Designing a minibinder against a YbgC/FadM family thioesterase

The target is a YbgC/FadM family acyl-CoA thioesterase from a Myxococcales bacterium.

Target sequence: MSGAFRSRRSSHAVRVRYADTDQAAVVHHAAYLAFLEAARIEHFRAHGFDYAAFEAATRTGLPVVELRVRYRSPARFDDALEVETSTAAVTRFSMWIEGTVRRGHVVLVESKVRLACVDMGTERPSRLPRELLDACLEPGWEL

Starting binder sequence: RRFERVTLPVPRNGRFDLRIRTRNGKLTITVDNRRVTFRLPGTDVEIRIRRDLERRPITIEVADD

Computed backbone of the complex, before any changes:
Amino acid sequence: MSGAFRSRRSSHAVRVRYADTDQAAVVHHAAYLAFLEAARIEHFRAHGFDYAAFEAATRTGLPVVELRVRYRSPARFDDALEVETSTAAVTRFSMWIEGTVRRGHVVLVESKVRLACVDMGTERPSRLPRELLDACLEPGWEL
Amino acid sequence: RRFERVTLPVPRNGRFDLRIRTRNGKLTITVDNRRVTFRLPGTDVEIRIRRDLERRPITIEVADD
């Protein structure tokens, strides 16, 4: 059992562009993964974790090691989307991040990704950085 | 819910390169330059991919309604 925590939550706005769509102006499945990833990076940044700077400085990455995504209904060109991000579970070595793409009150896509923290040179697990946990979890968390 | 499952060879590096494309009722998933195609009969689709850091095959599961 890990410790107690409350997730921070963030919302990231996306306006669907033609580049995000296939024929008939429907958003292709891979585009949602890009929306979710961008939102996740901004989620970290909102409370002081610059992932790109961290990766460059430390040779430590946060690869996705597990992905669950459910595509419920499509978005189309020029839709205004909100991508909501939060932390569903966390240990010292990995975390599950939830992402939801919605248009207004309609949920279009639900996802969970598990990120592991990895030394990129050795490819072995390393502990999640404290700075990342501080960015994703409300103050007072314990693992 | 029924998942169709495919396994792919053990990953060679730590980066997860994933592409998903839908065309003509087929769902094509590419992980680390290896391509897998599934039938996609509906619009409510769930995809699960496990690509961990242990020396184990990549697992891809797709469910439809």
């Amino acid at each position: 059992m890990s410790g107690a925590f409350r997730s921070r939550r963030s919302s990231h706005a996306v306006r669907v562009r033609y580049a995000d769509t296939d024929q008939a102006a429907v958003v292709h499945h891979a585009a949602y993964l890009a929306f979710l990833e961008a939102a996740r990076i901004e989620h970290f940044r909102a409370h002081g974790f610059d992932y790109a700077a961290f990766e460059a400085a430390t040779r430590t990455g946060l690869p996705v090691v597990e992905l669950r995504v459910r595509y419920r209904s499509p978005a189309r060109f020029d839709d205004a989307l909100e991508v909501e991000t939060s932390t569903a579970a966390v240990t010292r070595f990995s975390m599950w991040i939830e992402g939801t793409v919605r248009r207004g009150h309609v949920v279009l896509v639900e996802s969970k990704v598990r990120l592991a923290c990895v030394d990129m040179g050795t490819e072995r697990p390393s502990r999640l950085p404290r700075e990342l946990l501080d960015a994703c979890l409300e103050p007072g968390w314990e693992l | 819910r029924r998942f169709e499952r495919v396994t792919l060879p053990v990953p060679r590096n730590g980066r997860f390169d994933l592409r998903i494309r839908t065309r003509n009722g087929k769902l094509t998933i590419t992980v680390d330059n290896r391509r897998v195609t599934f039938r996609l009969p509906g619009t409510d689709v769930e995809i699960r991919i496990r690509r961990d850091l242990e020396r184990r095959p990549i697992t891809i599961e797709v469910a439809d309604d």

All structures and effects on binding described here come from computer prediction, not measurement.

Problem: What does V45I + R50K + D64S do to the starting binder?

Solution: The result is far superior by the score and becomes the baseline. Binder Ile45 keeps the backbone hydrogen bond that valine makes with target Tyr71 and adds side-chain packing against it. Lys50 rests on target Glu66 as arginine does, and position 64 stays off the interface. The extra packing is a plausible cause, though this step does not isolate it.

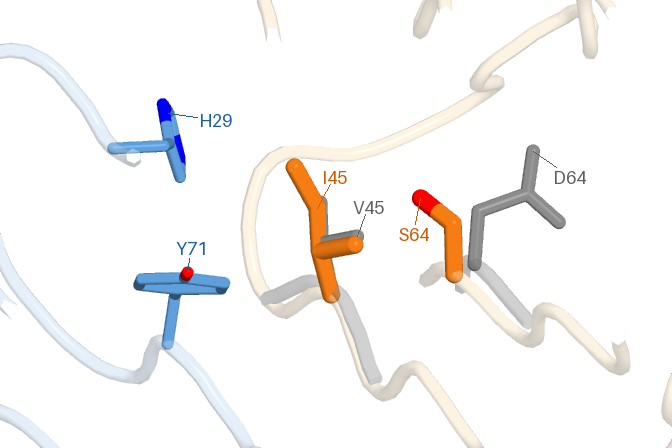
V45I and D64S, with target His29 and Tyr71 in blue, old side chains in gray and new ones in orange. Only one of the repeated predictions is pictured each time, with dashes for its possible hydrogen bonds; a bond that most other predictions lack is treated as absent in the text.

Problem: How does the binder fare with N13K in a loop and L27M in a strand?

Solution: N13K + L27M is superior by the score, and both changes are kept. Neither old residue has a steady contact, whereas Lys13 lies against target Glu123 and Met27 against target His29. Long, flexible side chains seem to widen the interface, and lysine also complements glutamate's charge.

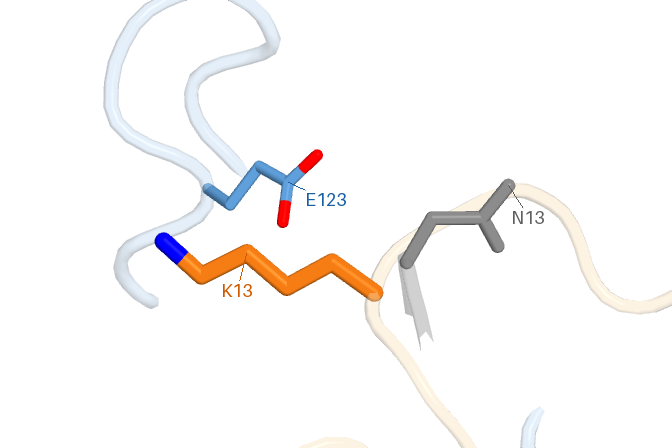
N13K with target Glu123.

Problem: What comes of R12K + D52E + I58V?

Solution: The score rates it superior, making it the new baseline. In a binder loop, Asp52 only grazes target Val65 and Arg114. The longer Glu52 forms a salt bridge with Arg114, which may outweigh its proximity to the like-charged target Glu66. Positions 12 and 58 make no steady contact before or after.

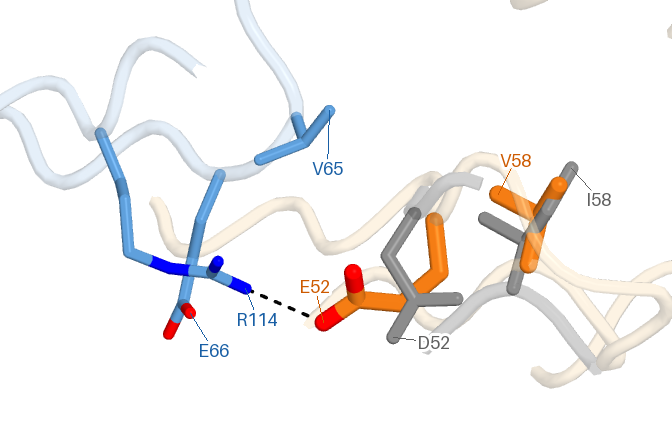
D52E and I58V with target Val65, Glu66 and Arg114.

Problem: How does V6S + L53R + R56G compare?

Solution: It is far inferior by the score, so the baseline stays. Binder Leu53 nestles against target Val65 and Val118, while Arg53 finds no lasting partner, and the neighboring Glu52 salt bridge disappears. A charged side chain probably suits this hydrophobic patch poorly. Positions 6 and 56 are off the interface but could affect the fold.

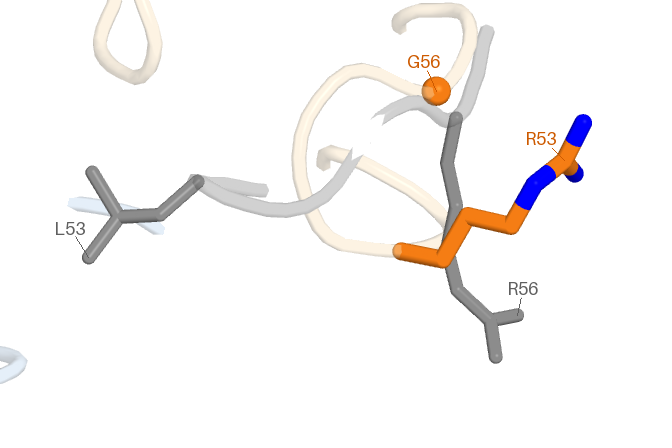
L53R and R56G, with the old binder laid onto the new pose and no target residue near enough to draw.

Problem: What is the effect of I47V + R48H + R56G?

Solution: By the score, this variant is inferior and is dropped. Binder Ile47, in the strand that pairs with the target, packs against target Val69 and Tyr71; the shorter valine keeps Val69 but loses Tyr71. His48 still lies on target Arg68 and eases the like-charge pairing. However, binder Gly14 loses its backbone hydrogen bond to target Glu123, and the Glu52 salt bridge goes too.

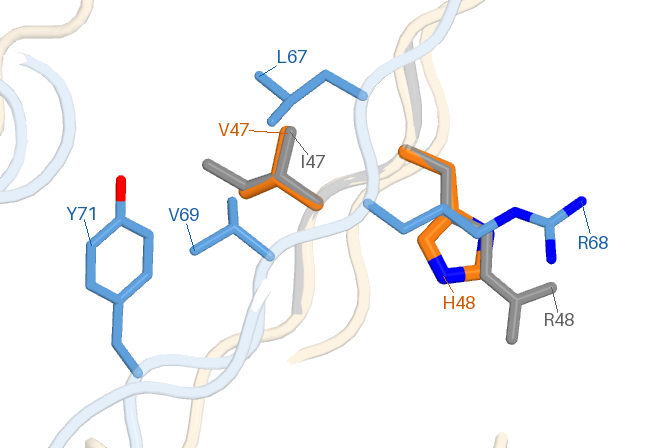
I47V and R48H with target Leu67, Arg68, Val69 and Tyr71.

Problem: Where does R2E + V36A + I49L leave the design?

Solution: It comes out inferior by the score and is not kept. Binder Leu49 retains isoleucine's backbone bond to target Leu67, and positions 2 and 36 have no steady contacts. Elsewhere, Lys13 leaves target Glu123 while some new packing appears. These contacts give no clear explanation.

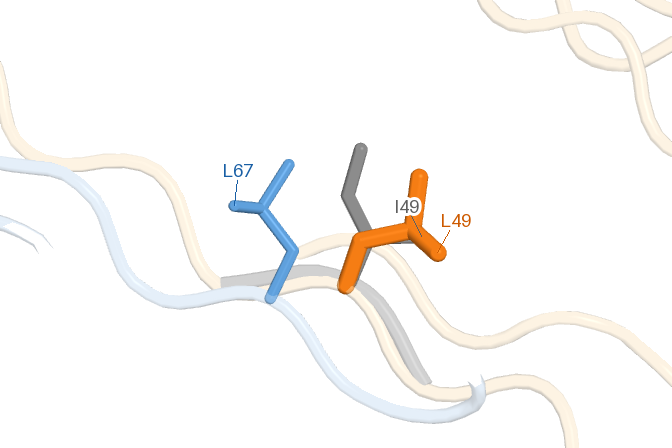
I49L with target Leu67.

Problem: What happens with T22V + I47V, both in binder strands?

Solution: The pair is inferior to the baseline by the score. Thr22 both packs against target His29 and hydrogen-bonds to it; valine has a similar shape but no hydroxyl, so only the packing survives. Val47 again misses target Tyr71, and binder Gly14 and Met27 lose their contacts. Either change could contribute.

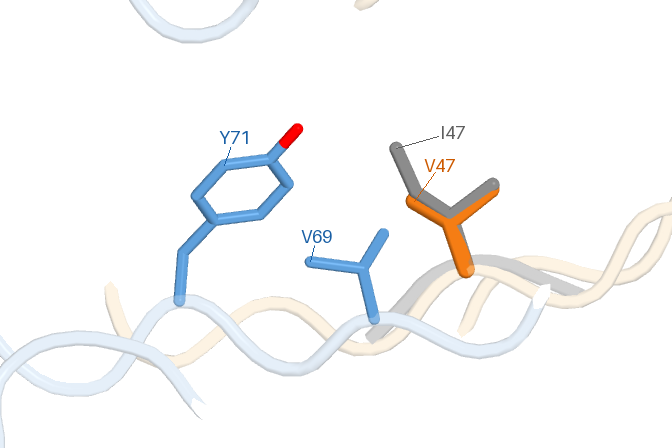
I47V with target Val69 and Tyr71.

Problem: And what about T22V + I47V + L53R?

Solution: The score finds this far inferior to the baseline. The previous step's losses recur, and Arg53 gives up target Val65 and Val118, although binder Ile45 gains contact with target His29. Only L53R separates the two variants, which suggests that it deepens the decline.

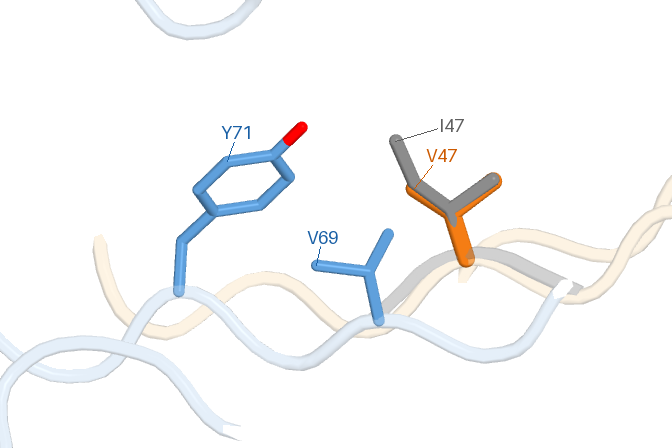
I47V with target Val69 and Tyr71.

Problem: How does the binder respond to K13R + I47D + K50N?

Solution: It is far inferior by the score, and no reliable binding arrangement is predicted. Arg13 keeps its charge, while Asn50 removes a positive charge beside target Glu66. Asp47 puts a carboxylate where isoleucine meets target Val69 and Tyr71, making it the likeliest cause on chemical grounds.

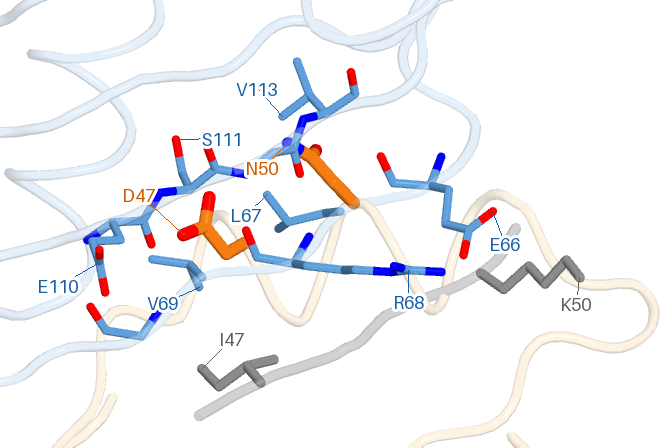
I47D and K50N, laid onto the earlier design's pose, with target residues including Glu66, Arg68 and Val69.

Problem: What follows from R15M + F16I + I49F?

Solution: A design far inferior by the score. In a binder loop, Met15 cannot make arginine's salt bridge to target Glu55, and Ile16 loses phenylalanine's packing against target Val64. Phe49 keeps the backbone bond to target Leu67, but the Glu52 salt bridge is lost. The loop apparently benefits from its charge, its ring or both.

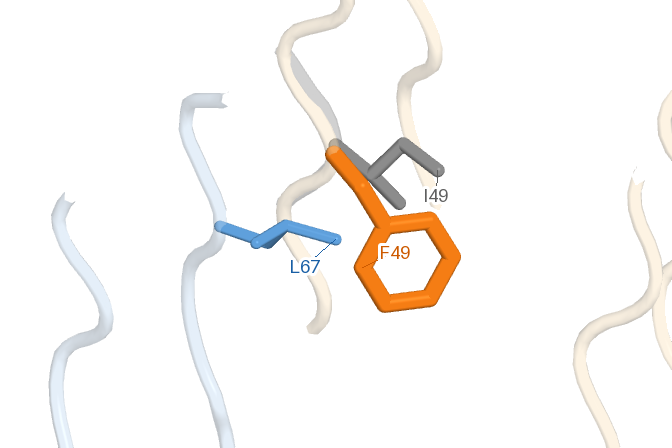
I49F with target Leu67.

Problem: How does P9E + T22V turn out?

Solution: The score places it as inferior, and the baseline stands. Binder position 9 has no steady contact either way. Val22 again lacks the hydrogen bond to target His29, while Met27 and Phe16 lose their packing, despite gains at Ile45 and Ile49. The hydroxyl may help hold this side of the binder in place.

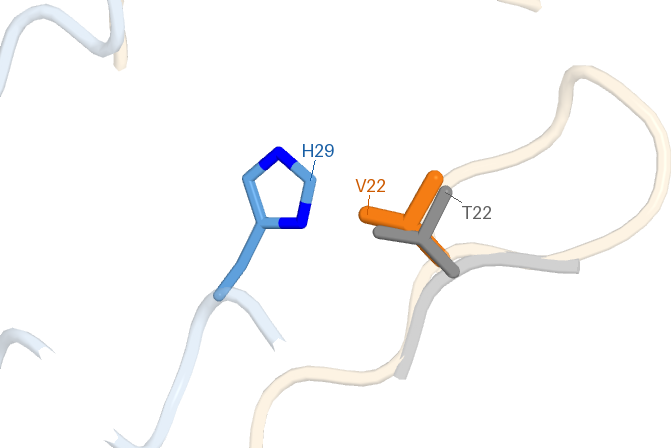
T22V with target His29.

Problem: What does F16L + I47V + I49L do?

Solution: Although all three remain hydrophobic, the variant is far inferior by the score. Binder Leu16 only brushes target Val64, Val47 falls short of target Tyr71, and the Glu52 salt bridge is lost. Positions 47 and 49 keep their backbone bonds, so side-chain size and shape seem to matter beyond strand pairing.

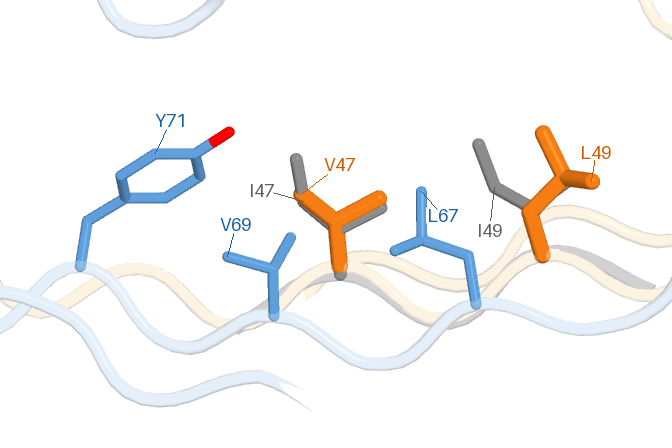
I47V and I49L with target Leu67, Val69 and Tyr71.

Problem: What is the outcome of R1L + R48Q + L53A?

Solution: It proves far inferior by the score, with no dependable placement on the target. The changes remove binder arginines near target Arg70 and Arg68, which should ease repulsion. But they also alter the side chain lying on Arg68 and cut back the leucine covering target Val65 and Val118. Lost packing may outweigh the relief.

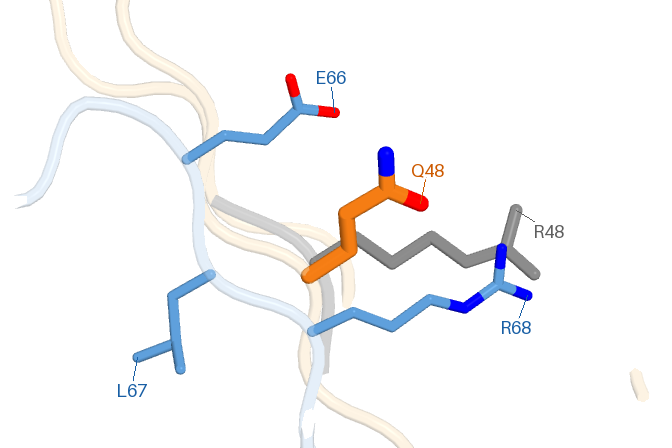
R48Q with target Glu66, Leu67 and Arg68.

Problem: How does I47V + L53R perform on its own?

Solution: This pair is inferior by the score and is set aside. Packing against target Tyr71, Val65 and Val118 is reduced, and binder Lys13 and Gly14 both leave target Glu123. The decline is milder than with T22V included, which supports a role for Thr22.

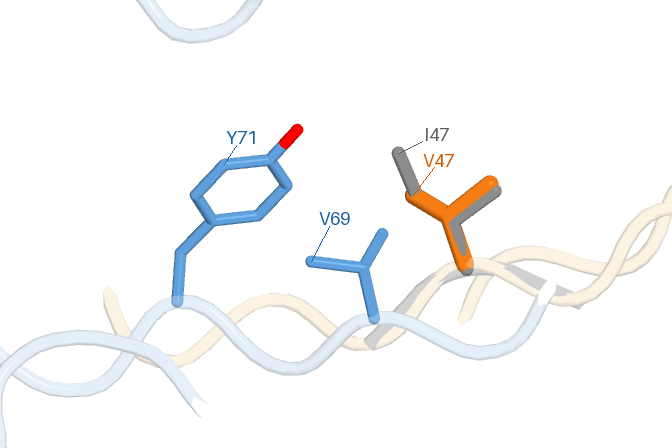
I47V with target Val69 and Tyr71.

Problem: What results from I20Q + E46D + L53F?

Solution: By the score, it is far inferior. Binder Gln20 replaces isoleucine's glancing contacts with packing against target His29 and Ala30 and a hydrogen bond to Tyr71. Asp46 trades packing on target Arg70 for a salt bridge with Arg68, and Phe53 adds target Pro63 to leucine's partners. These richer contacts do not explain the decline, though burying polar glutamine could be costly.

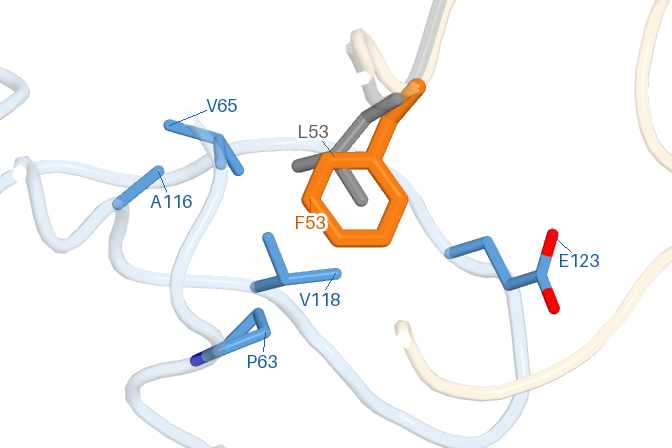
L53F with target Pro63, Val65, Ala116, Val118 and Glu123.

Problem: How does K13D + M27H + E46W compare with the baseline?

Solution: The score marks it far inferior, and its position on the target is uncertain. Binder Asp13 would face the like-charged target Glu123, His27 replaces the methionine on target His29, and bulky Trp46 removes an acid beside target Arg70. Any of these could be responsible.

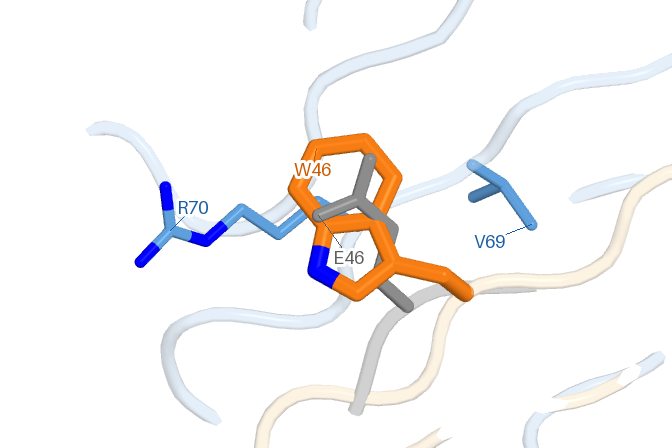
E46W with target Val69 and Arg70.

Problem: What becomes of the design with F16H + L18K + I47V?

Solution: It is far inferior by the score, and no trustworthy complex emerges. Binder His16 is more polar than the ring that meets target Val64, and Val47 is shortened again. Lys18 brings charge to a position that lightly touches target Leu33 and Leu67. Together they probably erode the hydrophobic face.

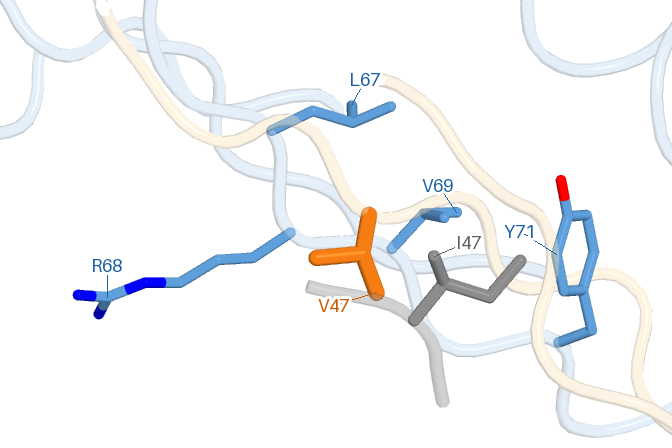
I47V, laid onto the earlier design's pose, with target Leu67, Arg68, Val69 and Tyr71.

The best design carries N13K + R12K + L27M + V45I + R50K + D52E + I58V + D64S. It is far superior to the start by the score, with a confidently predicted interface.

Final binder sequence: RRFERVTLPVPKKGRFDLRIRTRNGKMTITVDNRRVTFRLPGTDIEIRIKRELERRPVTIEVASD

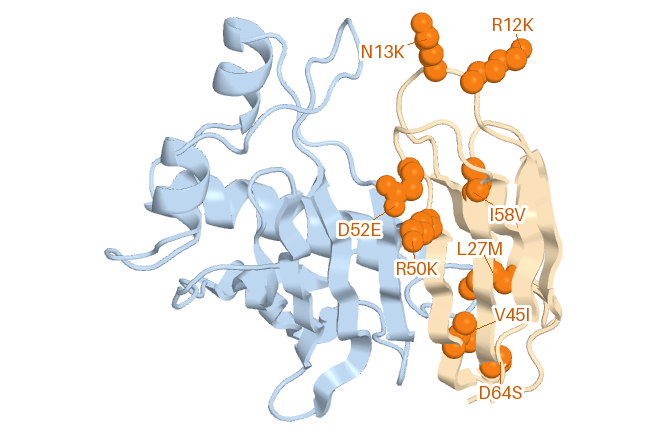
The whole final complex, with the target in pale blue, the binder in pale orange and side chains that differ from the start as orange spheres.

The predictions favor a binder that pairs backbone to backbone with target Val65, Leu67, Val69 and Tyr71 through positions 51, 49, 47 and 45. They favor isoleucine at 45, 47 and 49, with the first two reaching Tyr71. Around this strand, they prefer Leu53 on target Val65 and Val118, aromatic Phe16 on target Val64, and the Thr22 hydroxyl with Met27 at target His29.

The favored charges are positive at binder 13 and 15, facing target Glu123 and Glu55, and negative at 44, 46 and 52, facing target Arg70 and Arg114. Because changes come in groups, these preferences are inferences. The predictions argue against shrinking the hydrophobic side chains, putting charged or polar groups on the hydrophobic face, and assuming that more contacts make a better design.